# Side-chain swaps in a minibinder against a DC-UbP/UBTD2 domain protein

The target was a DC-UbP/UBTD2 N-terminal domain-containing protein from Streptophyta. Its binding site was a mostly helical surface of small and hydrophobic side chains, interspersed with charged ones that were mainly acidic.

Target sequence: MGCAGSTQSQGEGSVKKIRKPKPWKHTQPITKAELMKLREEFWDTSPHYGGRKEIWDALRAAAEADISLAQAIVDSAGVIVQNNDLTVCYDERGAKYELPKYVLSEPTNMVEDN

The binder had 72 residues and faced the site with two helices and the loop between them.

Starting sequence: SPEERRRRRIAQLERDIRRYHRRKADIGKLGRVIAAMPKSDGRYYRAVYLLGALQRAVGAFLRNIERRRRAL

Computed backbone of the complex, before any changes:
Amino acid sequence: MGCAGSTQSQGEGSVKKIRKPKPWKHTQPITKAELMKLREEFWDTSPHYGGRKEIWDALRAAAEADISLAQAIVDSAGVIVQNNDLTVCYDERGAKYELPKYVLSEPTNMVEDN
Amino acid sequence: SPEERRRRRIAQLERDIRRYHRRKADIGKLGRVIAAMPKSDGRYYRAVYLLGALQRAVGAFLRNIERRRRAL
């Protein structure tokens, strides 16, 4: 029974904080231009498989933002993060959103495209 | 029973009211984050557009809550 010091004023704020995926390696070395093409194709096609446009727009903005802005966007859109990265998320209606690592961070084996 | 169905609807509305307040507070925080961004950042204008869309969505959510409350 410790001296709890802090009363009931805290302990409720179990906020899920997001972070970037752990370092990862793409199946082949990839240039920045190739990566951007993969990302554009993903964002162009994935909303056709389900989910809500508003959530997809928020997730794209979050994926393109630094972590502080991304957290603010995710919280503002009511996105439910399953892990502490954005690779698996849900909306408040239970729809699932899966983001590949390549839209969230660069792999360790990027190469120059000059 | 009709009374239990009404009770369940009230409970869902109370949960939705809490979600509304949390989301509104988070949108306020997002606005402050965006205000600190350099306007020369290409992401700035997209973030402003998203903020407006989220503000409109949460307003619609509140109006939906109010309609459901009145229908009880």

All structures and outcomes here came from computational prediction, not measurement, and real binding may differ. Each variant was made by swapping residues in the best binder so far, the incumbent, and was compared with it.

## Asp26 to Gly and Leu30 to Glu

In the binder's first helix, Asp26 lay against target Asp75 and Ser76, with a backbone hydrogen bond to the latter, while Leu30 touched target Ala72, Ile73 and Ser76. Against the starting design, the variant with Gly26 and Glu30 was predicted to be far worse. It had no reliable bound position. Glycine may have loosened the helix, or glutamate may have been costly to bury.

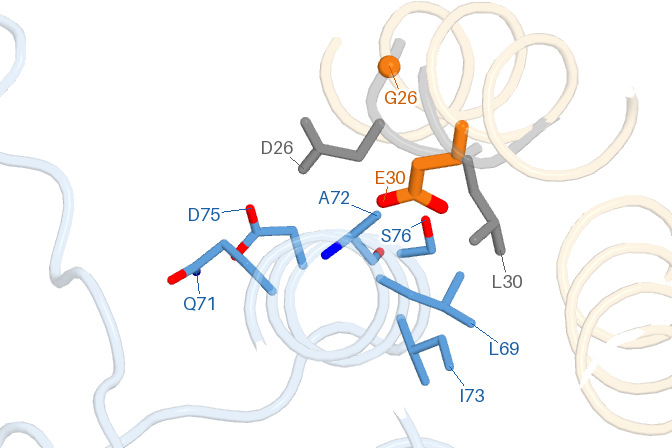
Asp26 to Gly and Leu30 to Glu on the earlier pose, with old side chains gray, new ones orange and target residues, including Ala72, Ile73, Asp75 and Ser76, blue. Throughout, dashed lines are the polar contacts of just the one model drawn; the text counts only contacts that most of the models share.

## Arg22 to Lys and Met37 to Trp

Binder Arg22 grazed target Val15, and Met37, in the binder's loop, rested on target Leu69. When lysine and tryptophan took their respective places, predicted affinity fell sharply. No convincing complex emerged. The bulky tryptophan seemed a likelier cause than the conservative lysine, although the pair could not be separated.

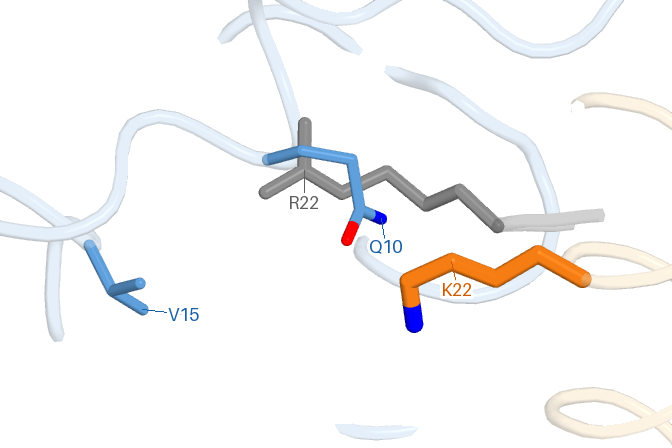
Arg22 to Lys, with target Gln10 and Val15.

## Leu54 to Phe

Leu54, in the binder's second helix, touched target Ser76 and Ala77. In simulations of the complex, the Phe54 variant was predicted to bind far more favorably than the incumbent, and replaced it. The ring kept both contacts and also reached target Ala58 and Ile73, while binder Leu30 lost touch with Ile73. Phenylalanine probably filled a hydrophobic hollow that leucine had left partly empty.

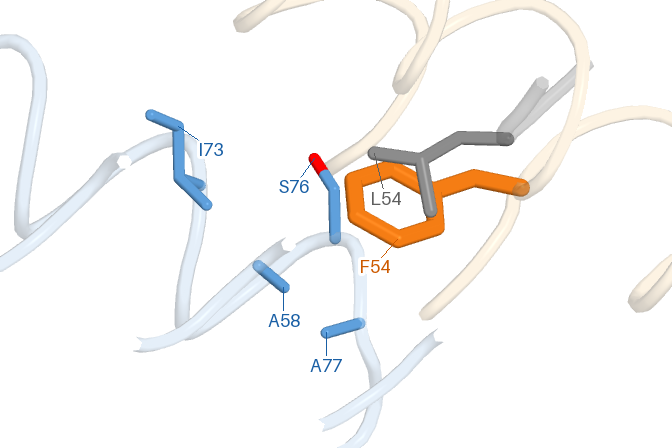
Leu54 to Phe, with target Ala58, Ile73, Ser76 and Ala77.

## Met37 to Ala and Arg46 to Lys

Binder Met37 covered target Leu69, and Arg46, in the second helix, formed a salt bridge with target Glu64. With Ala37 and Lys46, the design was expected to be a poorer binder than the incumbent. Alanine made no lasting contact, while lysine kept the bridge but sat near the positive target Arg60. Either lost packing or repulsion could have been responsible.

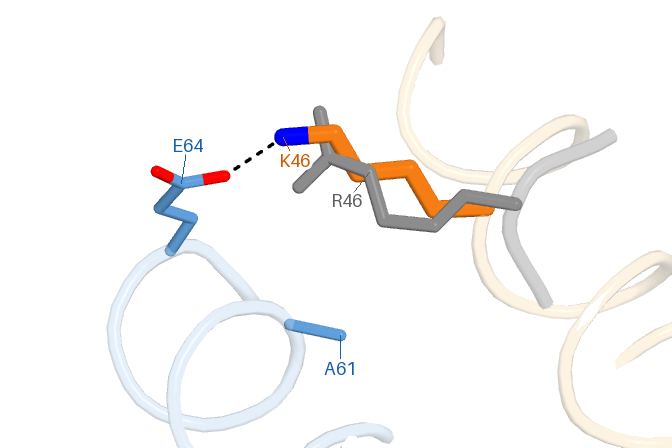
Arg46 to Lys, with target Ala61 and Glu64.

## Arg46 to Gly

This swap removed the binder side chain that bridged to target Glu64. Relative to the incumbent, the computed result was far worse, and the binder could not be placed with confidence. Losing the charge pair probably mattered, though glycine's flexibility may also have weakened the second helix.

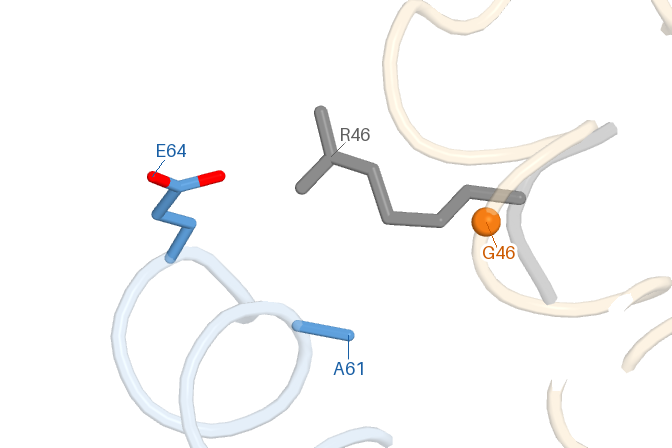
Arg46 to Gly on the earlier pose, with target Ala61 and Glu64.

## Arg23 to Asp and Leu30 to Ile

In the first helix, binder Arg23 formed a salt bridge with target Glu92, hydrogen-bonded to the target's Ser76 backbone and touched its Gly78. Binder Leu30 met target Ala72 and Ser76. When Asp23 and Ile30 went in, expected affinity dropped steeply, and the docking became uncertain. Aspartate plausibly repelled Glu92, but the differently branched isoleucine could have contributed.

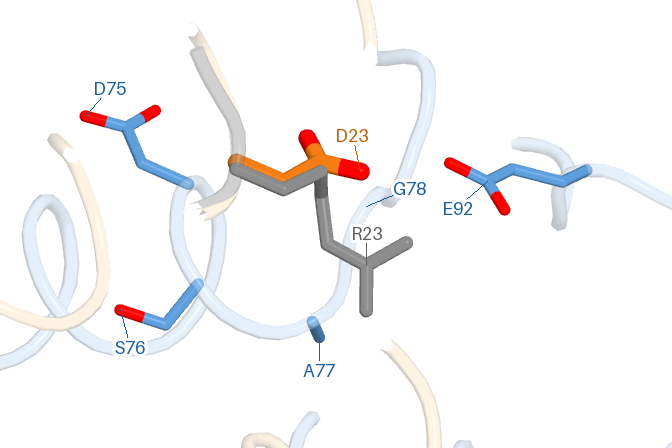
Arg23 to Asp on the earlier pose, with target Ser76, Gly78 and Glu92.

## Val33 to Met and Val58 to Leu

Binder Val33, in the first helix, only brushed target Leu69 and Ala72, and Val58, in the second, had no steady target partner. In simulations, the variant with Met33 and Leu58 was predicted to bind more favorably and became the incumbent.

Methionine settled against target Ser68, Leu69 and Ala72, while Leu58 stayed out of contact. Elsewhere, binder Arg23 lost its hydrogen bond to target Ser76, and binder Arg46 came near target Arg60. Methionine's longer reach offered a plausible explanation, but leucine also suits a helix better than valine, and neither swap was tested alone.

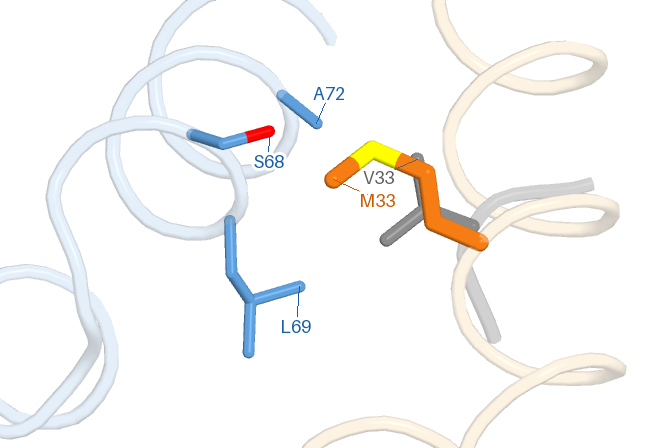
Val33 to Met, with target Ser68, Leu69 and Ala72.

## Asn64 to Ser

Asn64, in the binder's second helix, made no persistent contact with the target. With serine there, predicted binding was on par with the incumbent, so the swap was not kept. Serine also found no partner, suggesting that either small polar residue served.

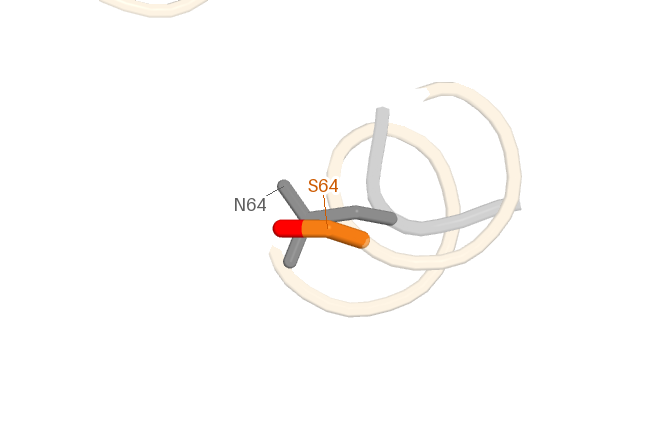
Asn64 to Ser, with no target residue near enough to draw.

## Asp26 to Ser

Binder Asp26 touched target Asp75, despite their like charges, and made a backbone hydrogen bond to target Ser76. Set against the incumbent, the Ser26 variant was computed to be about equivalent and was not adopted. Serine kept the bond and touched both residues. Binder Ile27 gained a backbone hydrogen bond to target Ser76, while binder Leu50 lost target Ile73. Such shifts may have offset any relief from repulsion.

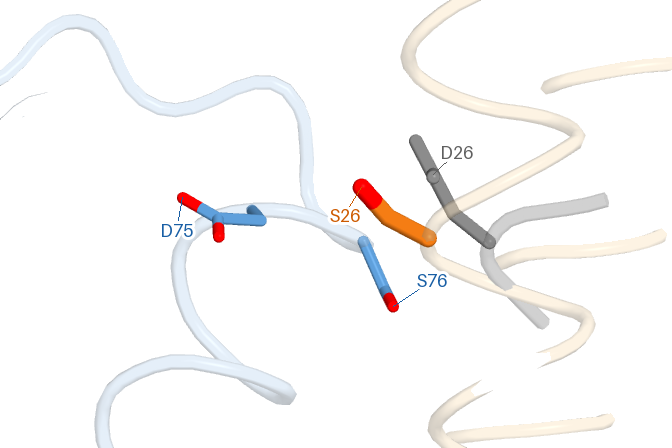
Asp26 to Ser, with target Asp75 and Ser76.

## Tyr49 to Phe

Binder Tyr49, in the second helix, skimmed target Asp57. When phenylalanine replaced it, predicted affinity held, and the incumbent stayed. The new ring had no stable contact, so the tyrosine hydroxyl had probably added little.

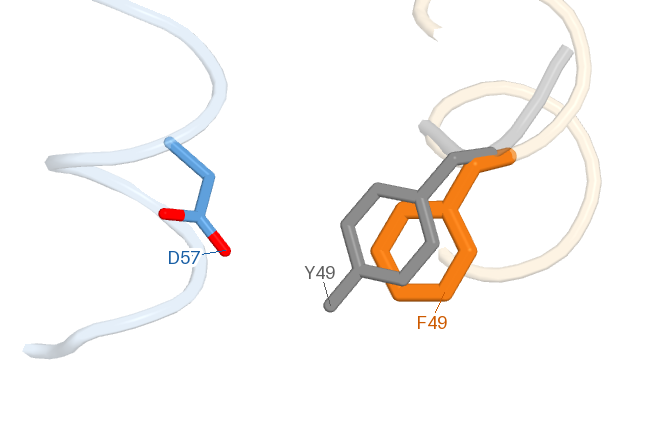
Tyr49 to Phe, with target Asp57.

## Met37 to Val and Phe54 to Ser

Binder Met37 lay on target Leu69, and Phe54 nestled among target Ala58, Ile73, Ser76 and Ala77. In the modelled complex, the variant with Val37 and Ser54 bound far less favorably. Valine lost Leu69, and serine retained only Ser76. Binder Arg22 gained packing with target Val15 and binder Arg23 regained its hydrogen bond, but these apparently could not make up for two depleted hydrophobic patches.

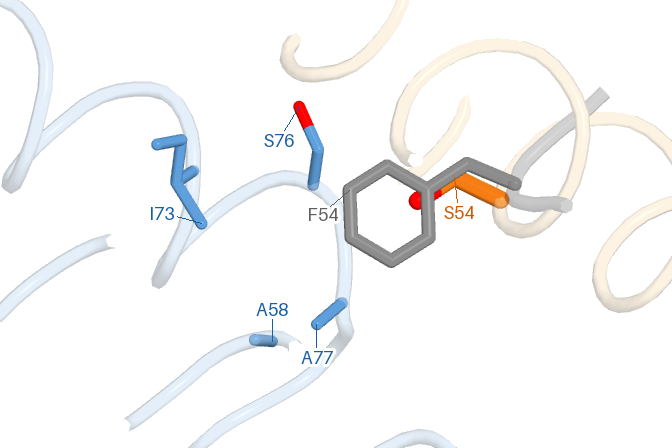
Phe54 to Ser, with target Ala58, Ile73, Ser76 and Ala77.

## Arg23 to Tyr and Leu50 to Lys

Binder Arg23 paired with target Glu92 and touched target Ser76 and Gly78. Leu50, in the binder's second helix, sat against target Asp57, Ala58 and Ile73. Tyr23 and Lys50 together made what was predicted to be a far poorer binder, with no dependable bound arrangement. The loss of a salt bridge, a charge forced against nonpolar surface, or both could have explained it.

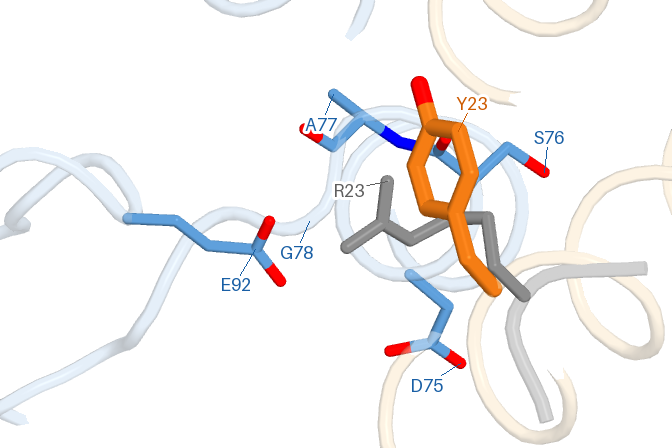
Arg23 to Tyr on the earlier pose, with target Ser76, Gly78 and Glu92.

## Phe54 to Ile

The ring of binder Phe54 spanned target Ala58, Ile73, Ser76 and Ala77. Compared with the incumbent, the Ile54 variant was predicted to be worse. Like leucine before it, isoleucine reached only Ser76 and Ala77. Binder Leu30 recovered its contact with target Ile73, but binder Arg43 lost a salt bridge to target Asp66. Position 54 seemed to need reach as well as hydrophobicity.

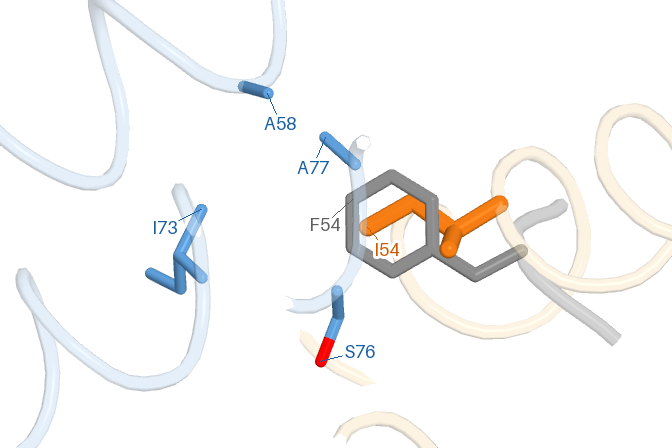
Phe54 to Ile, with target Ala58, Ile73, Ser76 and Ala77.

## Arg22 to Ala

Binder Arg22, in the first helix, made glancing contact with target Gly13, Ser14 and Val15. When it was cut back to alanine, expected affinity was about unchanged, and the incumbent remained. Alanine had no steady partner, binder Arg23 lost target Gly78, and binder Arg46 no longer lay near target Arg60. The long side chain at position 22 appeared dispensable.

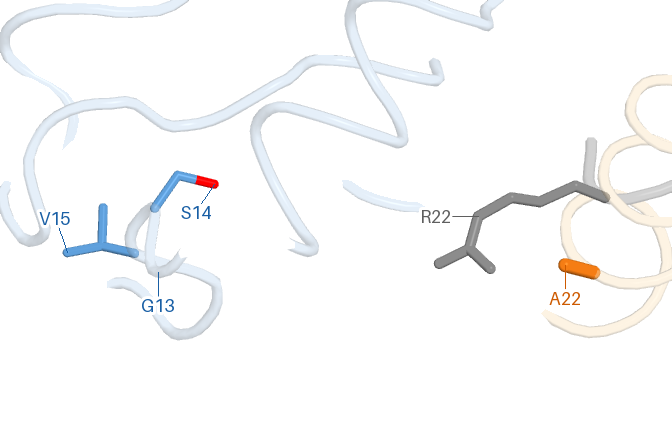
Arg22 to Ala, with target Gly13, Ser14 and Val15.

## Phe61 to Met

Phe61, in the binder's second helix, had no sustained contact with the target. In simulations, the Met61 variant was computed to bind more favorably and became the incumbent. Methionine had no such contact either, and binder Arg23 lost its packing against target Gly78. The contacts did not explain the gain.

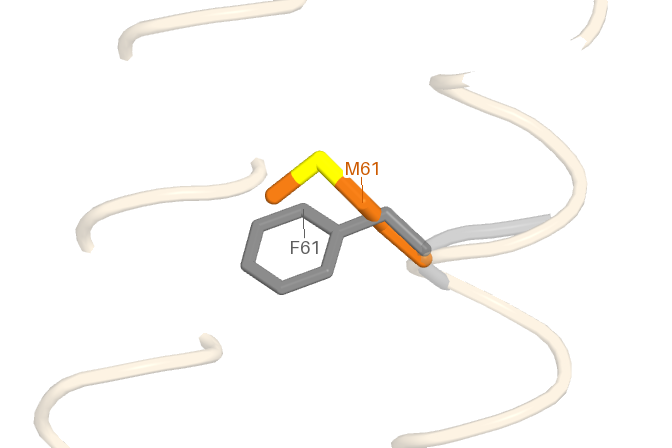
Phe61 to Met, with no target residue near enough to draw.

## Arg22 to Asn and Arg23 to Trp

Binder Arg22 now grazed target Ser9, while its neighbor Arg23 touched target Ser76 and bridged to target Glu92. With Asn22 and Trp23, the design was expected to be a far poorer binder, and no trustworthy placement was found. Since position 22 had tolerated alanine, suspicion fell mainly on tryptophan, which could not replace the charge pair.

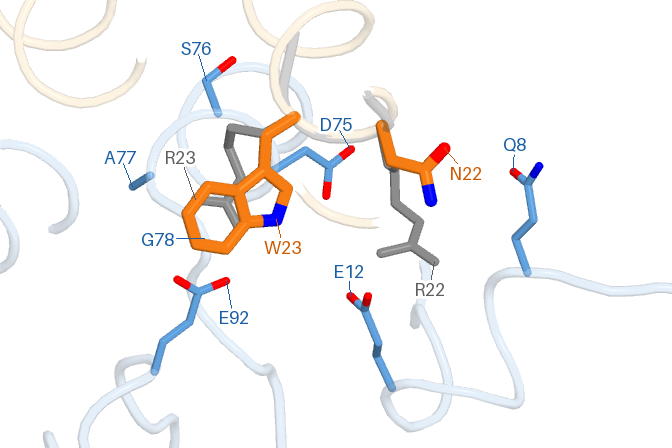
Arg22 to Asn and Arg23 to Trp on the earlier pose, with target Glu12, Ser76 and Glu92.

## Arg15 to Tyr

Binder Arg15, in the first helix, only just reached target Glu12. Against the incumbent, the Tyr15 variant was predicted to be roughly equivalent and was not carried forward. Tyrosine made no lasting contact, consistent with a position at the fringe of the interface.

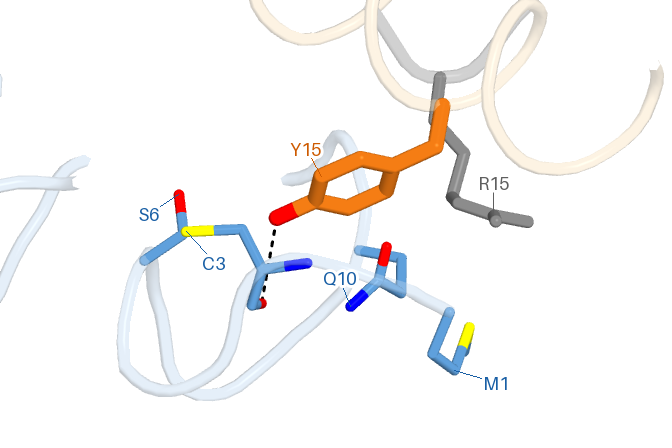
Arg15 to Tyr, with target Met1, Cys3, Ser6 and Gln10.

## Leu50 to Gly

Binder Leu50 pressed against target Asp57, Ala58 and Ile73. When glycine was put there, predicted affinity fell. The binder still docked, but position 50 no longer held the target. The swap probably left a gap in the packing and may have softened the helix.

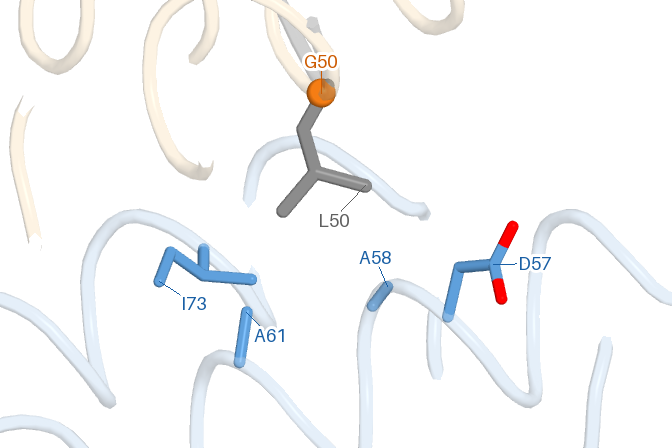
Leu50 to Gly, with target Asp57, Ala58, Ala61 and Ile73.

## Leu50 to Lys

Lysine replaced the same binder leucine, beside target Asp57, Ala58 and Ile73. In simulations, this variant was predicted to bind far less favorably than the incumbent and had no well-defined position on the target. Burying a charge among nonpolar groups seemed to cost more than leaving a gap, even with the acidic Asp57 nearby. This swap alone could therefore have accounted for the earlier result with Tyr23.

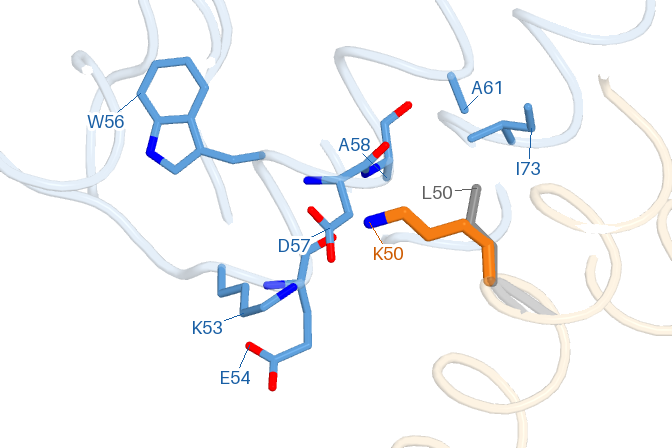
Leu50 to Lys on the earlier pose, with target Asp57, Ala58, Ala61 and Ile73.

## The resulting design

The best design was the incumbent established by Phe61 to Met, which also carried Leu54 to Phe, Val33 to Met and Val58 to Leu. It was predicted to bind far better than the start, with a confidently modelled interface.

Final sequence: SPEERRRRRIAQLERDIRRYHRRKADIGKLGRMIAAMPKSDGRYYRAVYLLGAFQRALGAMLRNIERRRRAL

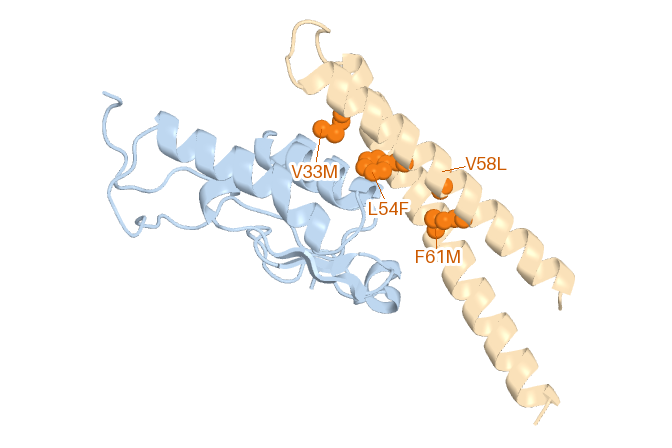
The whole final complex, with the target pale blue, the binder pale orange and side chains that differ from the start as orange spheres.

## What this target wants from a binder

The predictions favored a hydrophobic center over target Ala58 and Ile73, supplied by leucine at binder position 50 and phenylalanine at 54. Beside it, binder Met33 and Met37 covered target Leu69, although both positions were varied only in paired swaps. Met61 was favored without any steady target contact.

Around this center, the favored design set arginines against acidic residues: binder Arg46 with target Glu64, binder Arg19 and Arg23 with target Glu92, and binder Arg43 with target Asp66. Of these arginines, only Arg46 was changed alone. Every variant lacking Arg23 fared far worse but carried a second swap, and Arg19 and Arg43 went untested. Binder positions 15, 22, 26, 49 and 64 each tolerated a single swap with little predicted effect.

The predictions argued against lysine or glycine at binder position 50, smaller side chains at 54, glycine at 46 and, less certainly, giving up Arg23 or Met37.